The target is 3-hydroxymyristoyl-(acyl carrier protein) dehydratase: MHIKDTLPHRYPFLMIDKVTNVKQGESVTGYKLITNNEWFINDSQKHMPHMLIVEALAQLSAFVHISDSDGLGFLSSLDGVTFHEKAYPGDKLNLHYELTRNRRGFVLGKGTATVNNQPIVTIEKLLIYQTE

The starting binder is a nanobody, numbered sequentially rather than by an antibody scheme: EVQLVESGGGLVQPGGSLRLSCAASGFPFLFTLLSWVRQAPGKGLEWVATISPDGDIKDYVDSVKGRFTISRDNAKKSLYLQMNSLRAEDTAVYYCARPDISKKEFLYRGQGTLVTVSS

The two are predicted to dock like this:
């Protein structure tokens, strides 16, 4: 089945290879192994786009409550985002998310992505809005 | 129901310009990170550009930097891609897309709009 011929409105979009540590309701750590076979890597794009790393951190935040629902979440605001170094095929992108506040569908936290302890992306405020 | 409807594609000469539009409904547009992705004939999906919910942060695939500009009008619930200095390698179906941050890990996209860059 080809994406262009039969693709529904939804497409698999997981940016995390493994969640390695969860402190329930506090923080979560995981990683992505960046390969040459990623859909976002090609002759015109030689590194993982920083905004997709932001997406990875947002996805990671959904794991801070392991027992949780299938509800939809949206990355509703970002503050204090810094694009530092680039992450390339062959890198292990380490991801960390720390929850700071959770109220009635708004989940606020901080995100950090690193490779070999070098910062790639840092986010001071990452706000997720969950419907129903 | 979530809907993303792309428009503005067409046939254009190399060096030309097009402006793509995406009309969105069925989700809280003001709280949503949005992307343009494209698929050339016989090729895989390629990320093009992403814009933050308030429009302050933008990122582009290296091959389009300086030529393409992503923007959004939150009052009109619309996403745009201004494409200048078009090249043959920009030929693709262009999709407006949004991520699903839930553990379902889905990216919603519209039906796409075809951009053909040819003499």

The site spans the target's H9–M15 stretch, a loop around W39, helical residues including M51 and E55, and a strand carrying G73–S76. All three binder CDR loops and part of the framework meet it. Every structure and outcome here is a computed prediction, and real binding may differ.

Round 1 makes the CDR3 substitution E105→G. The glutamate rests against target L14 and shares a backbone hydrogen bond with target F13. Computed binding goes up, and this variant becomes the parent sequence, on which further substitutions are made. Glycine only brushes target Y11–L14 and Q59, so the benefit may come from removing bulk or charge, or from freeing the backbone.

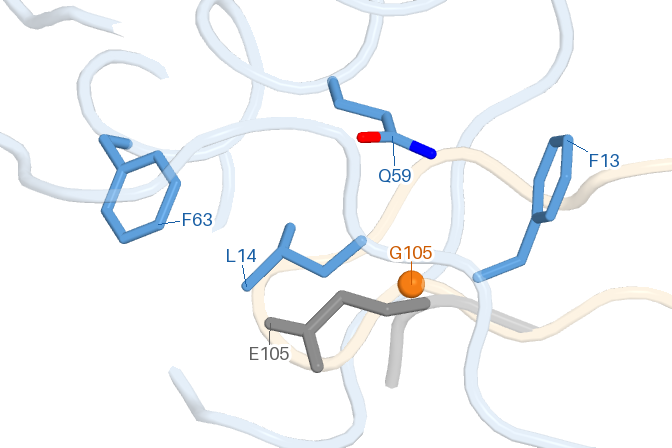
E105→G beside target F13, L14 and Q59, with the old side chain gray, the new residue orange and target residues blue. Each close-up shows one of several predicted models, with close polar atoms joined by dashes; the text counts only contacts that most of the models share.

Round 2 pairs K104→N with L107→M. The lysine has no steady partner, and the leucine grazes target H9. Predicted binding holds level, so neither is kept. M107 lies against target Y11 and F13, with a backbone hydrogen bond to Y11, while N104 skims target L14. More contact need not mean a better design.

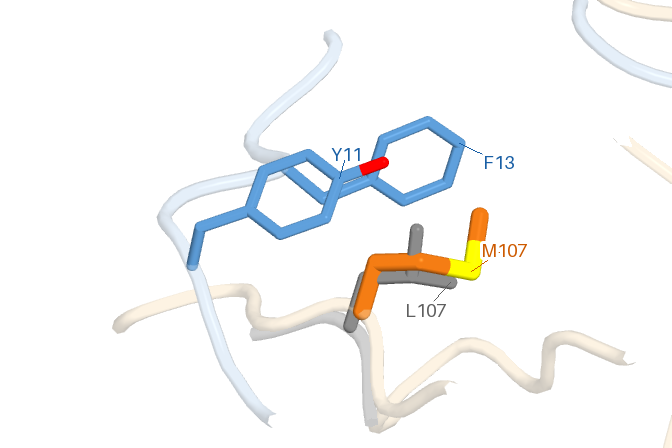
L107→M with target Y11 and F13.

Round 3 tries I101→S and L107→I. I101 sits among target A58, G73, F74 and L75, while L107 grazes target H9. The pair is predicted to impair binding and is dropped. I107 makes the contacts methionine made, which casts suspicion on S101. It hydrogen-bonds to target E55 but gives up the nonpolar contact with F74 and L75.

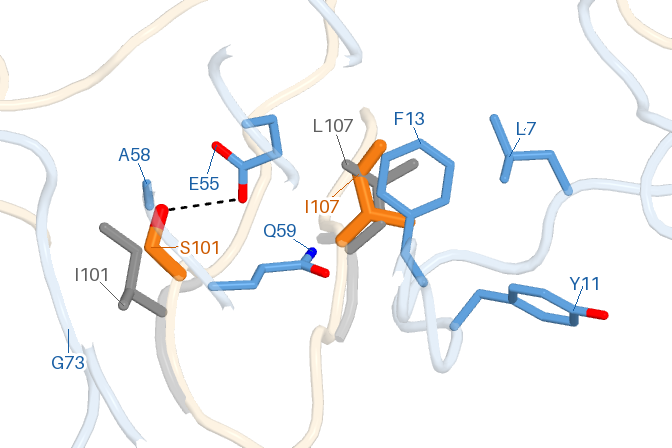
I101→S and L107→I with target Y11, F13, E55 and A58.

Round 4 turns to CDR1 with F31→M. The phenylalanine touches target F74, S76 and Y129. Computed binding is about the same, and F31 stays. Methionine trades target F74 for the target's F106 and retains the backbone bond to target L75, suggesting that another large nonpolar side chain can serve.

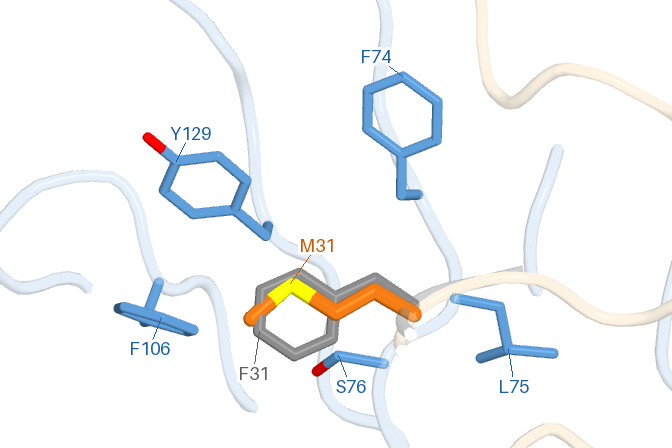
F31→M with target F74, L75, S76, F106 and Y129.

Round 5 combines D59→E and P99→F. The CDR2 aspartate hydrogen-bonds to the backbone of target H50 and M51, and the CDR3 proline touches target E55. Together the substitutions are predicted to improve binding, and both enter the parent sequence. The longer E59 keeps those bonds and adds one to the target H50 side chain. F99 reaches target F13, M15, W39 and L52, a hydrophobic cluster suited to an aromatic ring. Either change, or both, could account for the gain.

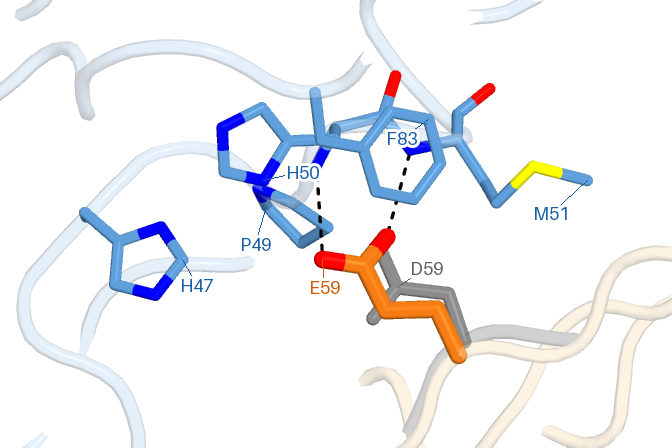
D59→E with target P49, H50 and M51.

In round 6, S52→N alters a serine in faint contact with target M51 and L78. Predicted binding hardly moves, so serine remains. Asparagine touches the same residues just as lightly, which probably explains the indifference.

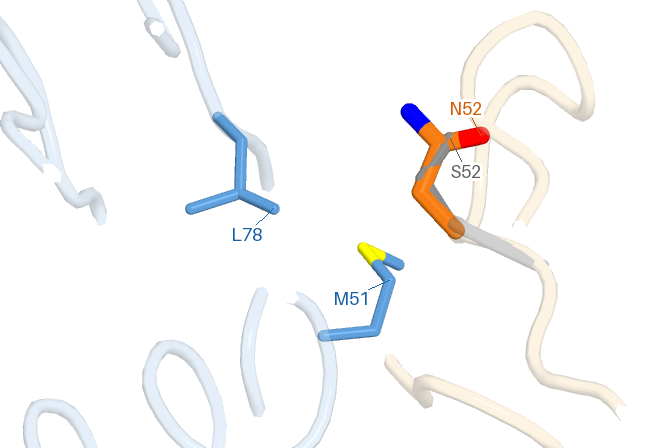
S52→N with target M51 and L78.

Round 7 makes D54→K and L107→M. D54 has no stable contact; in the current parent sequence, L107 touches target F13 and bonds to the backbone of target Y11. Computed binding goes up, and both are carried forward. M107 reproduces leucine's contacts, while K54 just reaches target D79. Replacing a negative charge with a positive one near that aspartate is a plausible cause, though the lysine is not tested alone.

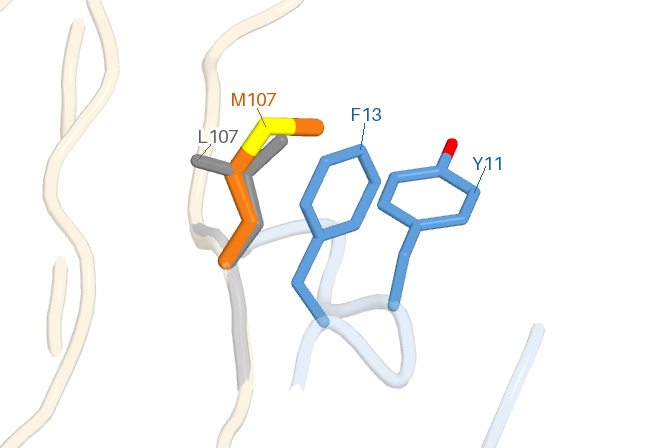
L107→M beside target Y11 and F13.

Round 8 tests L33→I, where leucine lies against target E55 and L75. The prediction is essentially unchanged, and leucine is retained. Isoleucine keeps both contacts and adds target M51; apparently either isomer fits.

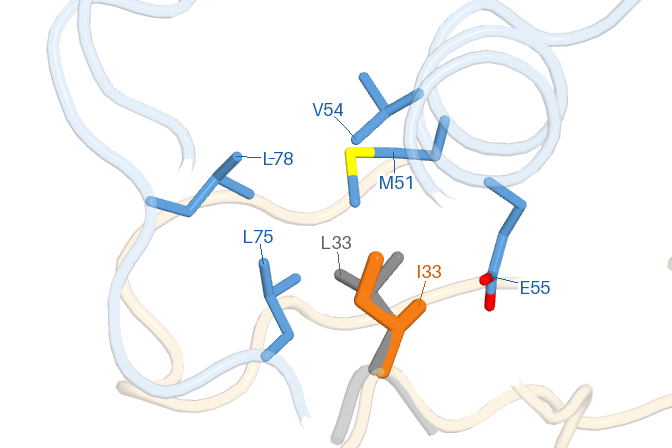
L33→I with target M51, E55 and L75.

Round 9 brings L30→G and P53→K. L30 skims target L75 and S76, and P53 leans on L75. With computed binding steady, neither is adopted. G30 hardly meets the target, while K53 hydrogen-bonds to the backbone of target S76. Losses elsewhere, including binder E59's bond to the target H50 side chain, may offset that gain.

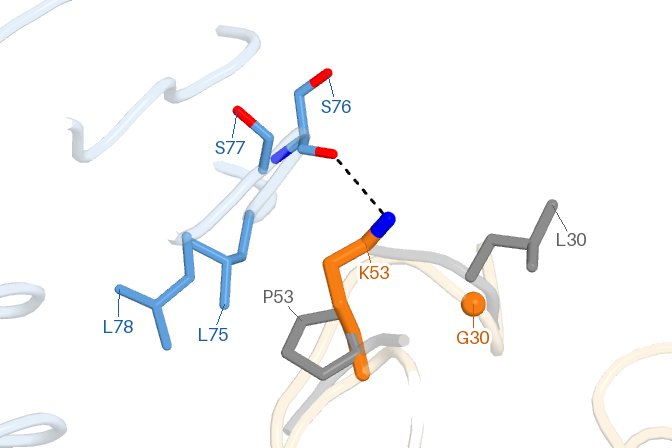
P53→K and L30→G with target L75, S76 and L78.

In round 10, Y108→M replaces a tyrosine lying against target R10. No real change in binding is predicted, and the parent sequence stands. Methionine makes the same contact, so the ring seems dispensable.

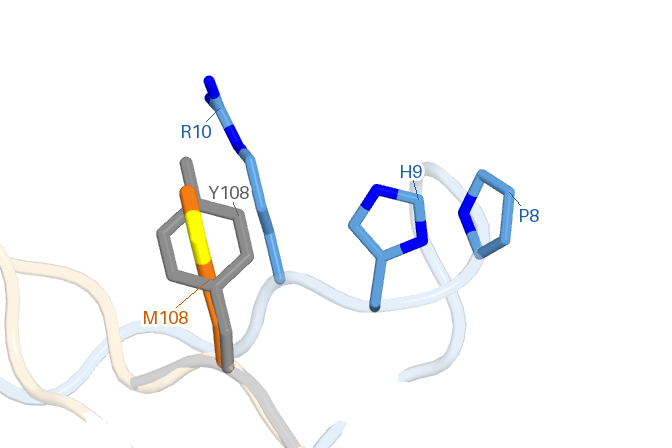
Y108→M with target P8, H9 and R10.

Round 11 tries G105→I. In the parent sequence, glycine now shares a backbone hydrogen bond with target F13. Computed binding goes down, so glycine stays. Isoleucine keeps the bond and adds contact with target F13 and Q59, which does not explain the loss. Since glutamate also fares worse than glycine, the loop may need glycine's small size or flexibility.

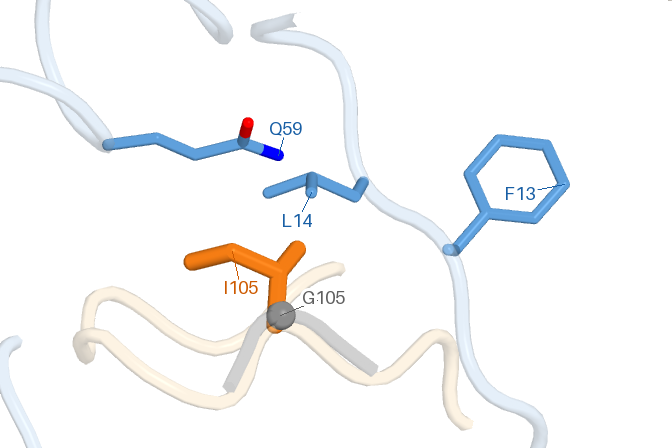
G105→I with target F13, L14 and Q59.

Round 12 joins F31→L with F99→E. F31 touches target F74, S76 and Y129, and F99 touches target F13, M15, W39 and E55. This variant is predicted to impair binding and is set aside. L31 loses target F74. E99 hydrogen-bonds to target Q59 but loses M15 and W39 and puts a negative charge beside E55. That repulsion and lost packing are the likelier cause, since position 31 tolerates methionine.

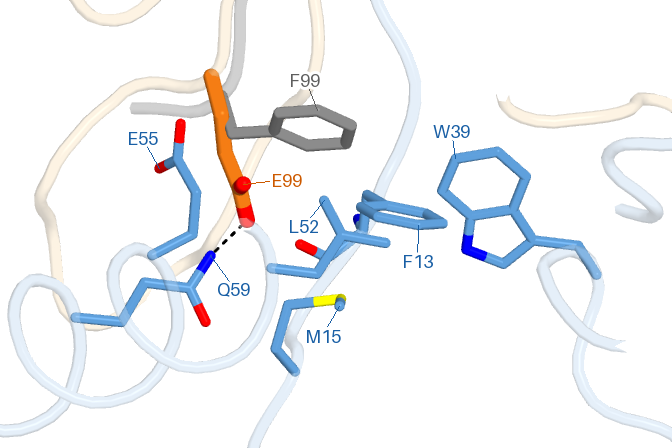
F99→E with target F13, M15, W39, E55 and Q59.

Round 13 introduces I101→Q and G105→N. I101 nestles among target A58, G73, F74, L75 and I128, while G105 bonds to the backbone of target F13. Predicted binding falls, and both are discarded. Q101 hydrogen-bonds to target E55 but loses most of isoleucine's contacts, including the backbone bond to target G73. N105 keeps its bond and adds target L14. Earlier rounds make either substitution a reasonable suspect.

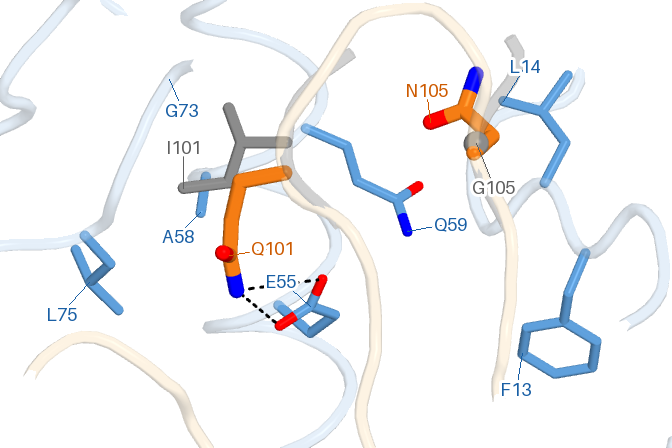
I101→Q and G105→N with target F13, L14, E55 and L75.

Round 14 makes L33→F and F106→Y. L33 meets target E55 and L75, and binder F106 covers target R10, Y11 and P12. Computed binding goes down, leaving the parent sequence in place. Y106 keeps the same partners. F33 adds target M51, V54 and L78, but binder P53, E59 and F99 each lose contact with the target in places. The larger ring may crowd them, though a cost from tyrosine cannot be excluded.

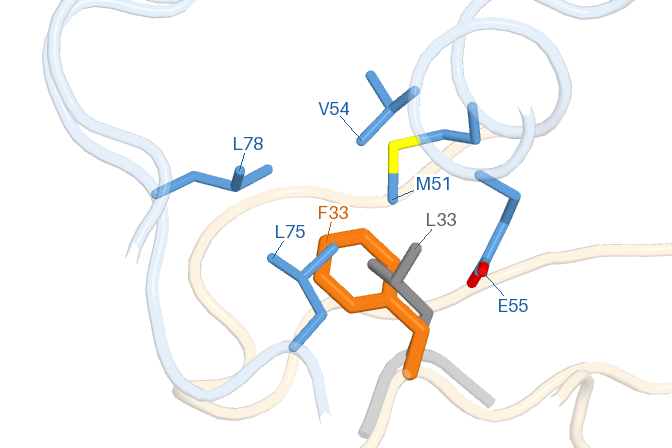
L33→F with target M51, V54, E55, L75 and L78.

Round 15 tests R98→K, at an arginine that only grazes target F74. Binding is predicted to stay much the same, and arginine remains. Lysine finds no steady partner, consistent with a peripheral position.

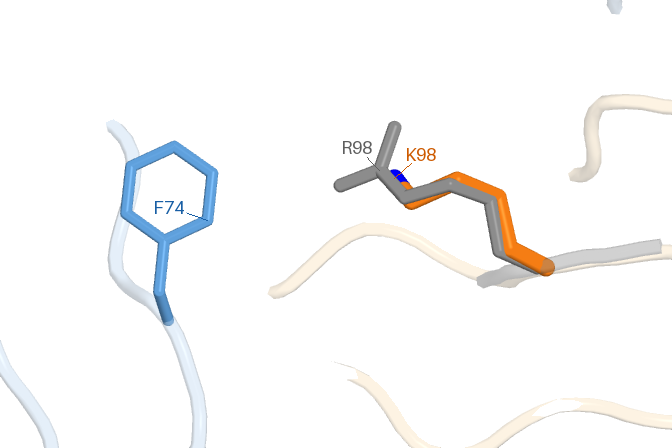
R98→K with target F74.

Round 16 combines L33→H and I101→Y. L33 touches target E55 and L75, and I101 fills the space among target A58, G73–L75 and I128. Computed binding goes down sharply, and neither is kept. Both new side chains hydrogen-bond to target E55, and Y101 gains target Q59 while losing I128. Burying bulky, polar rings in these largely nonpolar surroundings probably costs more than the bonds repay, but their shares cannot be separated.

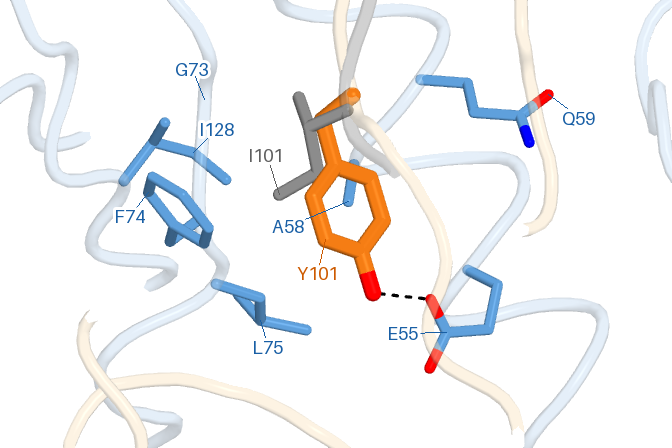
I101→Y with target E55, A58, Q59, F74, L75 and I128.

Round 17 pairs F99→N with D100→G. F99 contacts target F13, M15, W39 and E55, and D100 rests on target L72. The pair is predicted to impair binding and is dropped. N99 hydrogen-bonds to target E55 but no longer reaches M15 or W39, and G100 only brushes target L72 and G73. Lost hydrophobic contact, a looser loop or both may be responsible.

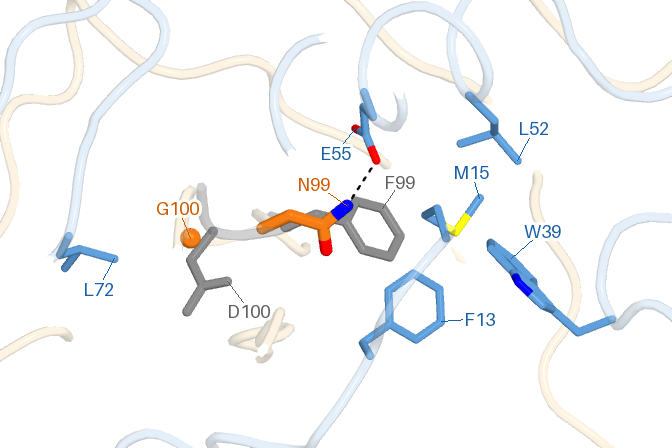
F99→N and D100→G with target F13, M15, W39, E55 and L72.

The best design carries D54→K, D59→E, P99→F, E105→G and L107→M, and its predicted binding is far better than that of the start: EVQLVESGGGLVQPGGSLRLSCAASGFPFLFTLLSWVRQAPGKGLEWVATISPKGDIKEYVDSVKGRFTISRDNAKKSLYLQMNSLRAEDTAVYYCARFDISKKGFMYRGQGTLVTVSS

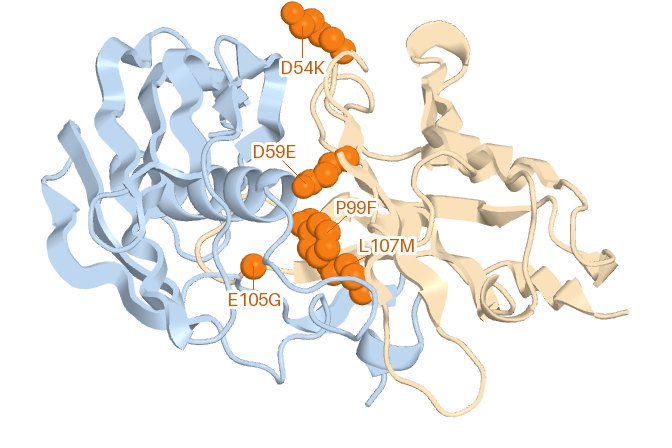
The final complex, with the target pale blue, the binder pale orange and side chains that differ from the start as orange spheres.

The predictions favor a binder that combines nonpolar packing with backbone hydrogen bonds. In CDR3, that means phenylalanine at 99 against target F13, M15 and W39, isoleucine at 101 against target A58, F74 and L75, and glycine at 105. The backbones of binder 105, 107 and 109 pair with target F13, Y11 and H9, while framework W47, never varied, covers target W39 and P49.

In CDR1, the predictions favor a large nonpolar residue at 31 and leucine or isoleucine at 33. In CDR2, they favor glutamate at 59 beside target H50 and lysine at 54 near target D79, although each arrives with a second substitution. Binder positions 30, 52, 53, 98, 104 and 108 tolerate the replacements tried.

Designs are expected to fare worse with a larger residue at 105 and, on the evidence of paired substitutions, with rings at 33 or polar side chains at 99 or 101. A hydrogen bond to target E55 looks tempting, but every variant that gains one has weaker computed binding.